# Designing a nanobody against a phage repressor-type protein

How does a binder grip a surface that is already comfortable in water? This mostly helical site, on a bacteriophage CI repressor helix-turn-helix domain-containing protein from Flavobacterium, is rich in lysine, arginine, serine and threonine. Burying such groups costs hydration, which new interactions must repay.

Target sequence: MNDATSRFLDVYEYLKTKKIVKNSRDFANELNISTSLFTEISKKRTNAGMIPIQNLIKKYKDIDANWLLTGEGSMIKNSSIEININYKELAEARLEIISLKDEKIEWLNKELKKKKGL

Starting nanobody: QVQLVESGGGLVQTGDSLRLSCAASGRTLSDLITGWFRQAPGKERELVAAIESDEGTTYYADFAKGRFTISRDNAKNMLYLRMSSLKPEDTAVYYCAADDLDNDDFKAEYFDYWGQGTQVTVSS

Computed backbone of the complex, before any changes:
């Protein structure tokens, strides 16, 4: 059993955990391979050949083909990860700005009350 | 892991009916492909009937069609095989089996989880 086949099966488990695929039949259908072929691969009786691997990469664009074939890097493409990190950082920065603006509004309200007392 | 325990086997007469039961623990049967296999002395295990995961599509071997009914009770986590019009050639050890992966072949080697088996003997 080669390492690429192990990573192919890791992708299946990932997609199932994320509920992107329901079960083994659903995954085989999405890849246009027979359930028997996927069973042989999953029971480690044969390696995932070029067709299952090719169909996986074509179907699931976020999966890094270089990682799948070589094991280097990560399962999910860096560009997809980088985009998600950037949106999280932007959201966090925006929340911090809102918090600072709320503090300034509160301070300004206190200043207005002081001058009203005069 | 899955544990499977069969019950309901025994000695019966030709033409009788019999219901086999399989109690499962460790996993929910609706998450698994499940089925019944049988093995007569000197023969290989052969499929009797199977139920796929989730929606429970059933499959029957040709010798079982019209005589046997497989069913699954998800609330009790039980698998059943009702056998009617029993014949001496139905004499075998009957096994409950399950696996994580649905497949179209229902080959015994594709099932990872097995019960210990229950003997069914049909006398003439």
């Amino acid at each position: 059993m080669n390492d690429a086949t192990s990573r192919f099966l890791d992708v299946y488990e990932y997609l199932k955990t994320k509920k992107i695929v329901k079960n083994s039949r659903d995954f085989a259908n999405e890849l246009n391979i027979s359930t028997s072929l996927f069973t042989e691969i999953s029971k480690k009786r044969t390696n995932a050949g070029m067709i299952p691997i090719q169909n996986l990469i074509k179907k699931y664009k976020d999966i890094d083909a270089n990682w799948l074939l070589t094991g280097e890097g990560s399962m999910i493409k860096n560009s997809s990860i980088e985009i998600n990190i950037n949106y999280k950082e932007l959201a966090e920065a925006r929340l911090e700005i809102i918090s600072l603006k709320d503090e300034k509004i509160e301070w300004l309200n206190k200043e207005l009350k002081k001058k009203k007392g005069l | 892991q899955v544990q499977l325990v069969e019950s309901g086997g025994g000695l019966v007469q030709t033409g009788d009916s019999l219901r086999l039961s399989c109690a499962a623990s460790g996993r929910t049967l609706s998450d698994l492909i499940t089925g019944w296999f049988r093995q007569a002395p000197g023969k290989e295990r052969e499929l009797v009937a199977a139920i796929e995961s989730d929606e429970g599509t059933t499959y029957y071997a040709d010798f079982a069609k019209g005589r046997f009914t497989i069913s699954r009770d998800n609330a009790k986590n039980m698998l059943y095989l009702r056998m009617s019009s029993l014949k001496p050639e139905d004499t075998a050890v009957y096994y409950c089996a399950a696996d994580d992966l649905d497949n179209d072949d229902f080959k015994a080697e594709y099932f990872d989880y097995w019960g210990q088996g229950t003997q069914v003997t049909v006398s003439s």

Every structure and effect described here is computed, not measured. Numbering is sequential along each chain and follows no antibody scheme. Residues belong to the nanobody unless marked as the target's. Each variant is made from the running best, initially the starting design, and replaces it only by ranking higher.

## 1. L101G

Problem: What happens when L101G removes a CDR3 side chain?

Solution: Computed binding goes down. L101 rests against target S24 and T39, while the glycine variant has no reliable pose. Lost packing and a more flexible loop are both plausible causes.

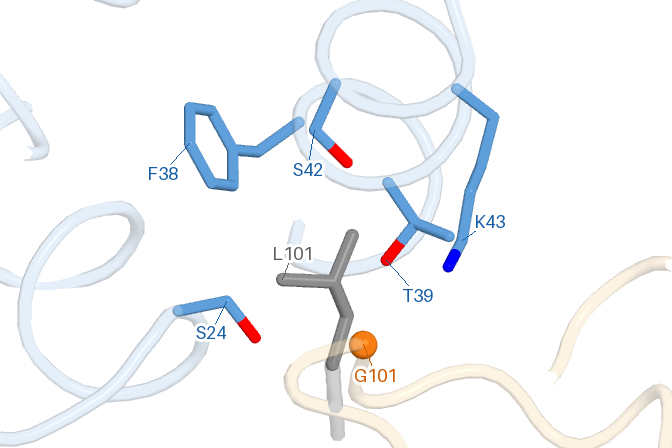
L101G near target S24, F38, T39, S42 and K43, with the old side chain gray, the new residue orange and the target blue. Here and below, any dashes link polar atoms that lie close in one sampled model; the text counts only contacts that most of the models share.

## 2. D102V

Problem: How does trading charge for a hydrophobic group in CDR3, with D102V, fare?

Solution: The rank is about the same. Valine keeps the backbone hydrogen bond to target S24 and adds packing against target N23 and R25. Elsewhere, N103 gains hydrogen bonds to target T35 and T39, and D112 leans on target K43. Extra contacts need not bring a net gain.

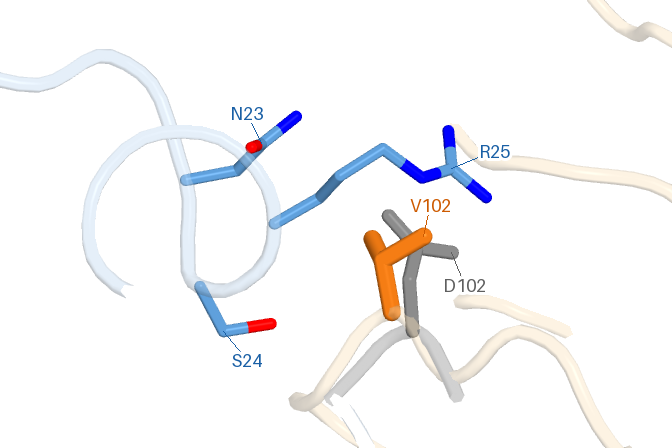
D102V beside target N23, S24 and R25.

## 3. A108V

Problem: Does enlarging a CDR3 alanine with A108V matter?

Solution: Computed binding is essentially unchanged, consistent with A108 having no lasting target contact. The variant's pose is uncertain, so valine's contacts are unknown.

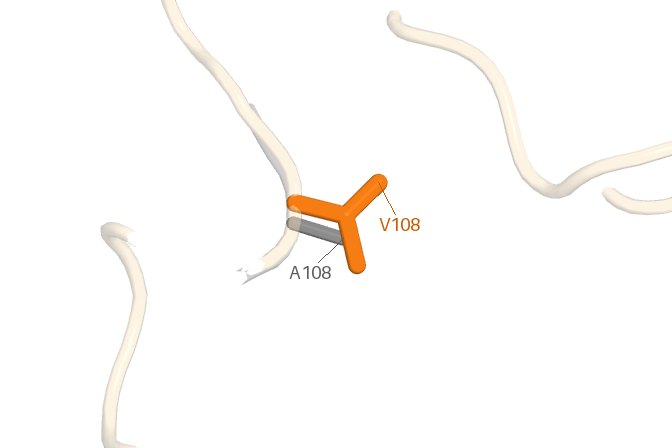
A108V, with no target residue near enough to draw.

## 4. I33L

Problem: What follows when I33L shifts a side-chain branch in CDR1?

Solution: The variant ranks about level with the running best. I33 does not consistently touch the target, and the leucine version cannot be placed reliably.

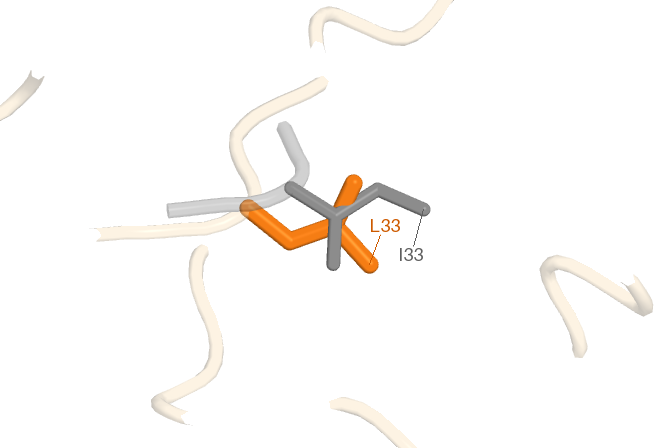
I33L, with no target residue in drawing range.

## 5. E52D+D99S+D104W+D105A

Problem: How does E52D+D99S+D104W+D105A, spanning CDR2 and CDR3, compare?

Solution: It ranks lower. Originally, E52 and D104 form salt bridges with target R25, D99 pairs with target K43, and D105 hydrogen-bonds to target S36. No dependable pose remains. Removing acids opposite positive charges is a likely cost, but no single mutation can be blamed.

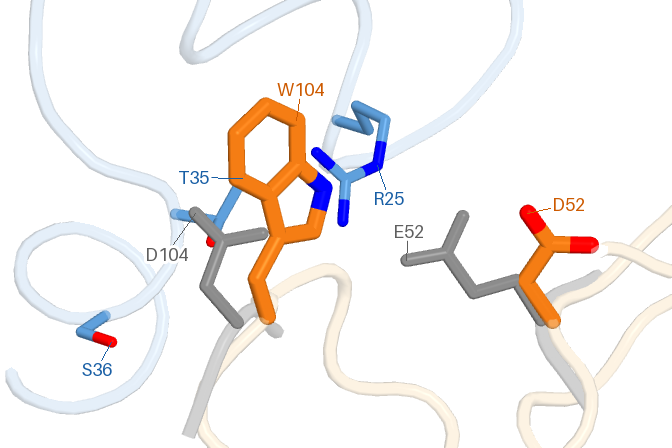
D104W and E52D laid onto the earlier design's pose, near target R25, T35 and S36.

## 6. S53H+D102N+D105H+Y110N

Problem: What does S53H+D102N+D105H+Y110N do to the same loops?

Solution: The modelled interface deteriorates. S53 only grazes target N23, but Y110 lies against target T39, E40 and R45 and hydrogen-bonds to that glutamate. Losing this ring or the D105 hydrogen bond may matter, though the pose is unresolved and the effects cannot be separated.

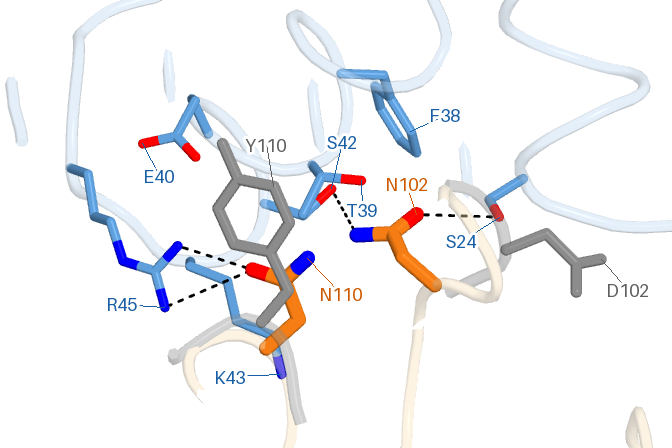
D102N and Y110N amid target S24, T39, E40, K43 and R45.

## 7. D102N

Problem: What does D102N, an acid-to-amide swap in CDR3, do alone?

Solution: Computed binding holds steady. The backbone still hydrogen-bonds to target S24 and now also reaches target T39. The charge here appears dispensable, and this mutation alone does not account for variant 6.

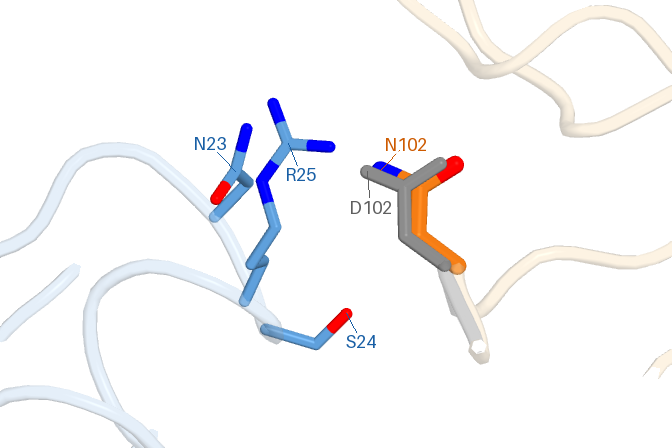
D102N beside target N23, S24 and R25.

## 8. Y110T

Problem: How does Y110T, which removes a CDR3 ring, rank?

Solution: About the same. Tyrosine's packing and its hydrogen bond to target E40 give way to a backbone hydrogen bond with target K43. D102 gains packing against target R25, but D104 loses its salt bridge there, E109 stops packing against target R45, and D105 approaches the like charge of target E40. The contacts do not explain why this costs so little.

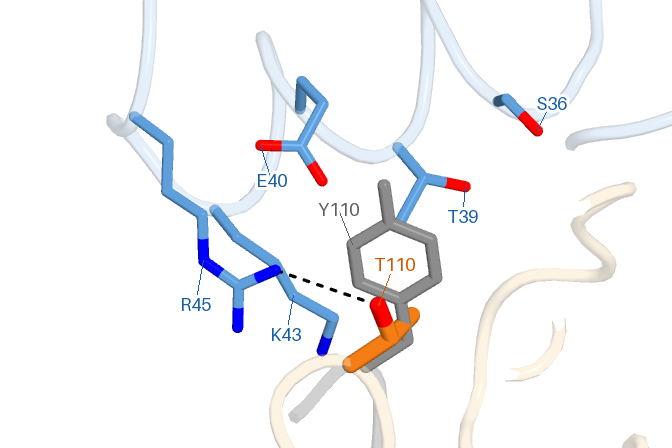
Y110T near target S36, T39, E40, K43 and R45.

## 9. D102T

Problem: What comes of placing a small hydroxyl side chain in CDR3 with D102T?

Solution: Computed binding goes down. Without a trustworthy pose, the fate of the backbone bond to target S24 is unknown. Neither charge loss nor branching alone explains the result, since neutral asparagine and branched valine are tolerated.

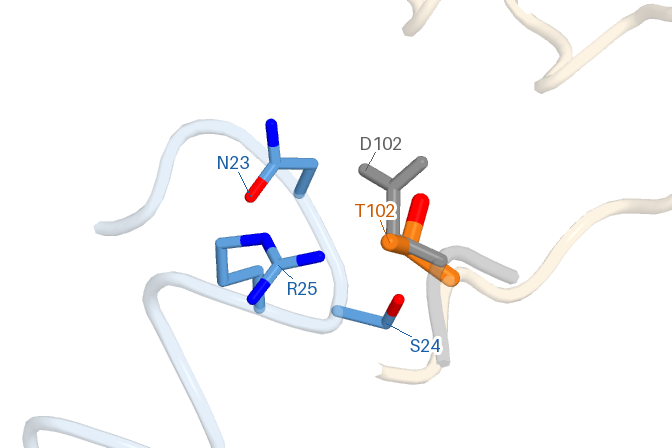
D102T beside target N23, S24 and R25.

## 10. D105Y

Problem: How does the CDR3 mutation D105Y fare?

Solution: This variant ranks lower. D105 hydrogen-bonds to target S36, and no clear pose emerges with tyrosine. A bulky ring may be a poor substitute for a compact acceptor beside that serine.

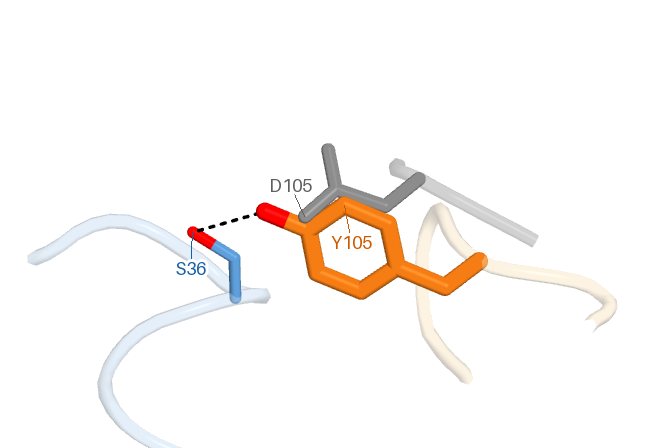
D105Y next to target S36.

## 11. D99Y+D100I+D102E+D104E

Problem: What happens when D99Y+D100I+D102E+D104E replaces several CDR3 aspartates?

Solution: The modelled interface deteriorates. D99Y removes an acid paired with target K43, and D104E lengthens one that engages target R25 and T35. Either could disturb charge pairing, but the pose is uncertain and the other mutations may contribute.

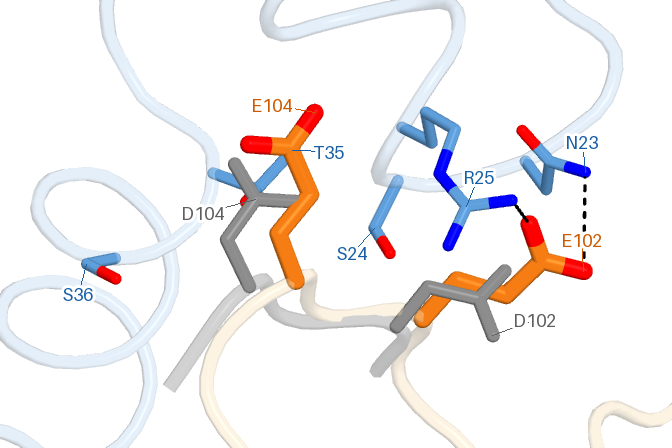
D102E and D104E near target N23, S24, R25, T35 and S36.

## 12. D100L

Problem: What is the effect of D100L in CDR3?

Solution: Computed binding goes down. D100 only brushes target S24, and the variant has no reliable placement, so contacts offer little explanation. The aspartate may support the loop's shape or its overall negative charge.

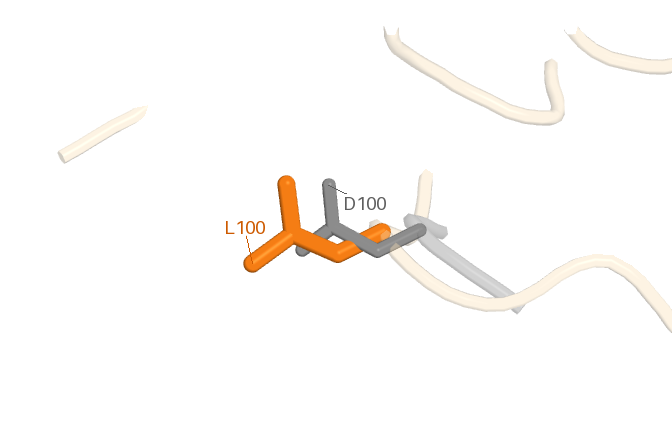
D100L, with no target residue close enough to show.

## 13. N103Y

Problem: Where does N103Y, which adds a ring to CDR3, rank?

Solution: Lower than the running best. N103 sits lightly against target R25, T35 and T39. Tyrosine may be too large for that space, although no firm pose confirms this.

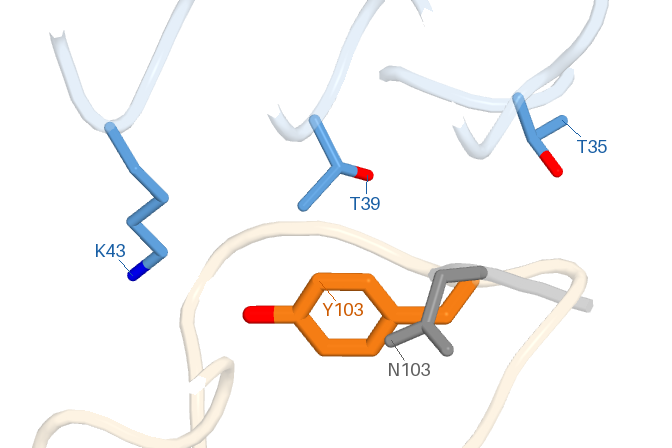
N103Y near target T35, T39 and K43.

## 14. D112Y

Problem: What does D112Y do near the end of CDR3?

Solution: The modelled interface deteriorates. D112 forms a salt bridge with target K43, which neutral tyrosine cannot replace. That loss is the likely cause, though the variant's pose is unresolved.

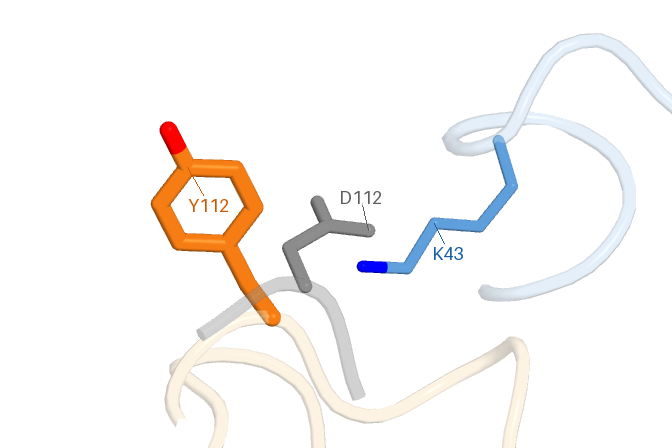
D112Y next to target K43.

## 15. E52D+E55D+D102V+N103L

Problem: How does E52D+E55D+D102V+N103L, which shortens CDR2 acids and makes CDR3 more hydrophobic, compare?

Solution: It ranks higher and becomes the running best. D52 keeps the salt bridge to target R25, while position 55 still has no stable contact. V102 lies against target N23 and R25 and retains the backbone bond to target S24, and L103 settles against target T39.

Elsewhere, D54 gains a salt bridge to target R25, and L101 extends its packing to target S42 and K43. D105 loses its hydrogen bond to target S36, and D104 and E109 lose backbone bonds to target T35 and R45, respectively.

Polar side chains have carbon surfaces too, and covering these while preserving charge pairs may explain the gain. D102V alone makes little difference, and the other mutations are not isolated, so credit belongs to the set.

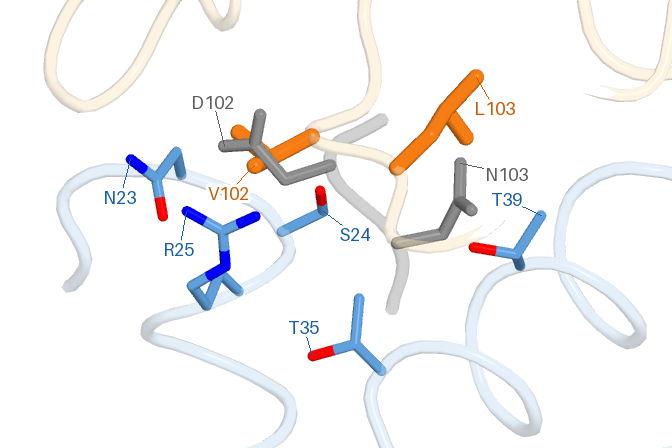
D102V and N103L near target N23, S24, R25, T35 and T39.

## 16. F106P

Problem: What follows when F106P puts proline into CDR3?

Solution: Computed binding goes up, and F106P is carried forward. Neither residue makes a persistent target contact, so the effect is presumably indirect. Proline restricts the backbone and may favor a loop shape that suits the site.

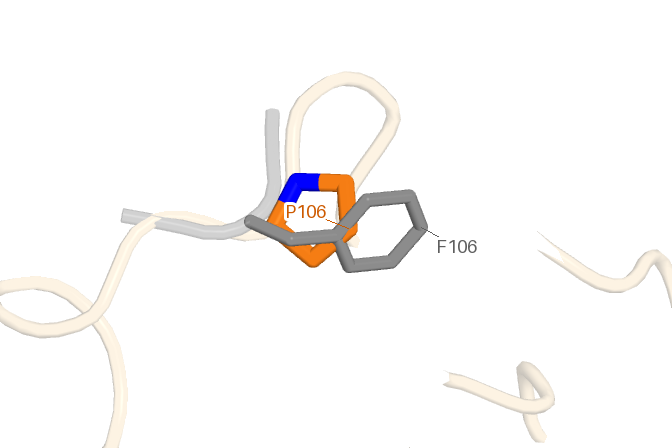
F106P, with no target residue in drawing range.

## 17. Y110W

Problem: How does enlarging a CDR3 ring with Y110W fare?

Solution: It ranks far lower. In the running best, Y110 fits against target T39, E40 and K43, with a hydrogen bond to the glutamate and a backbone bond to the lysine. Tryptophan yields no convincing pose. Since threonine is tolerated in the starting design, excess bulk is a plausible cause, though the backgrounds differ.

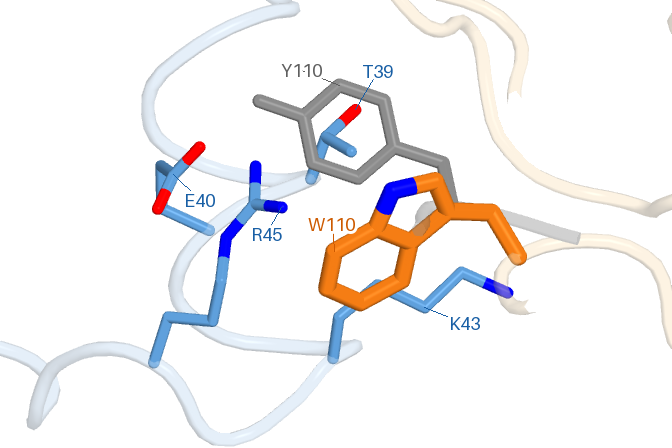
Y110W near target T39, E40, K43 and R45.

## 18. I33E

Problem: What happens when I33E introduces an acid into CDR1?

Solution: The modelled interface improves greatly, and I33E joins the running best. Neither side chain steadily touches the target, so contacts do not explain the gain. With leucine making little difference earlier, glutamate may act through long-range attraction to the positive site or by influencing neighboring loops.

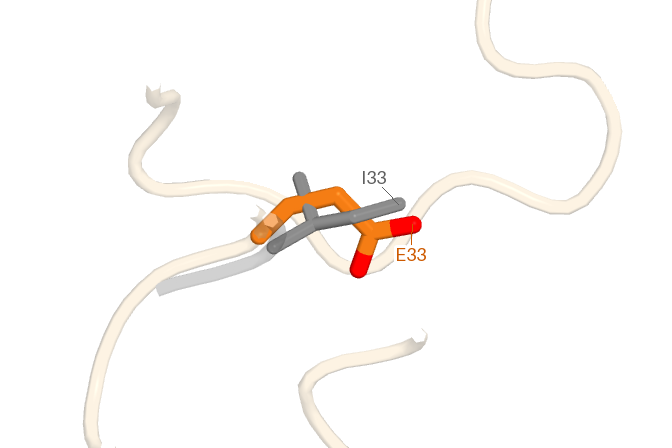
I33E, with no target residue near enough to draw.

## The final design

The overall best is I33E+E52D+E55D+D102V+N103L+F106P. It ranks far higher than the start, and its interface is confidently predicted.

Final sequence: QVQLVESGGGLVQTGDSLRLSCAASGRTLSDLETGWFRQAPGKERELVAAIDSDDGTTYYADFAKGRFTISRDNAKNMLYLRMSSLKPEDTAVYYCAADDLVLDDPKAEYFDYWGQGTQVTVSS

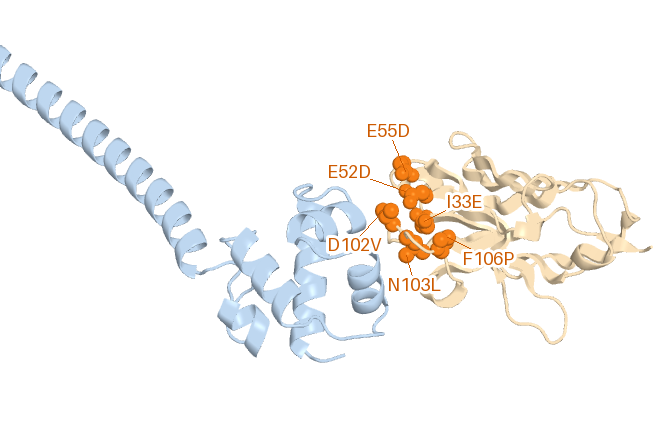
The whole final complex, with the target pale blue, the nanobody pale orange and side chains that differ from the start as orange spheres.

## What this target wants from a binder

The predictions favor acids facing the target's positive charges. D52, D54 and D104 pair with target R25, and D99 and D112 with target K43. D54 also forms a salt bridge with target K22 and a hydrogen bond with target N23.

Between these anchors, they favor moderately sized aliphatic side chains: L101 across target S24, T39, S42 and K43, V102 against target N23 and R25, and L103 on target T39. Y110 adds packing and a hydrogen bond to target E40, although threonine is tolerated in the starting design. Outside direct contact, E33 and P106 both raise computed binding.

The predictions argue against glycine at 101, threonine at 102, leucine at 100, tyrosine at 103, 105 or 112, and especially tryptophan at 110.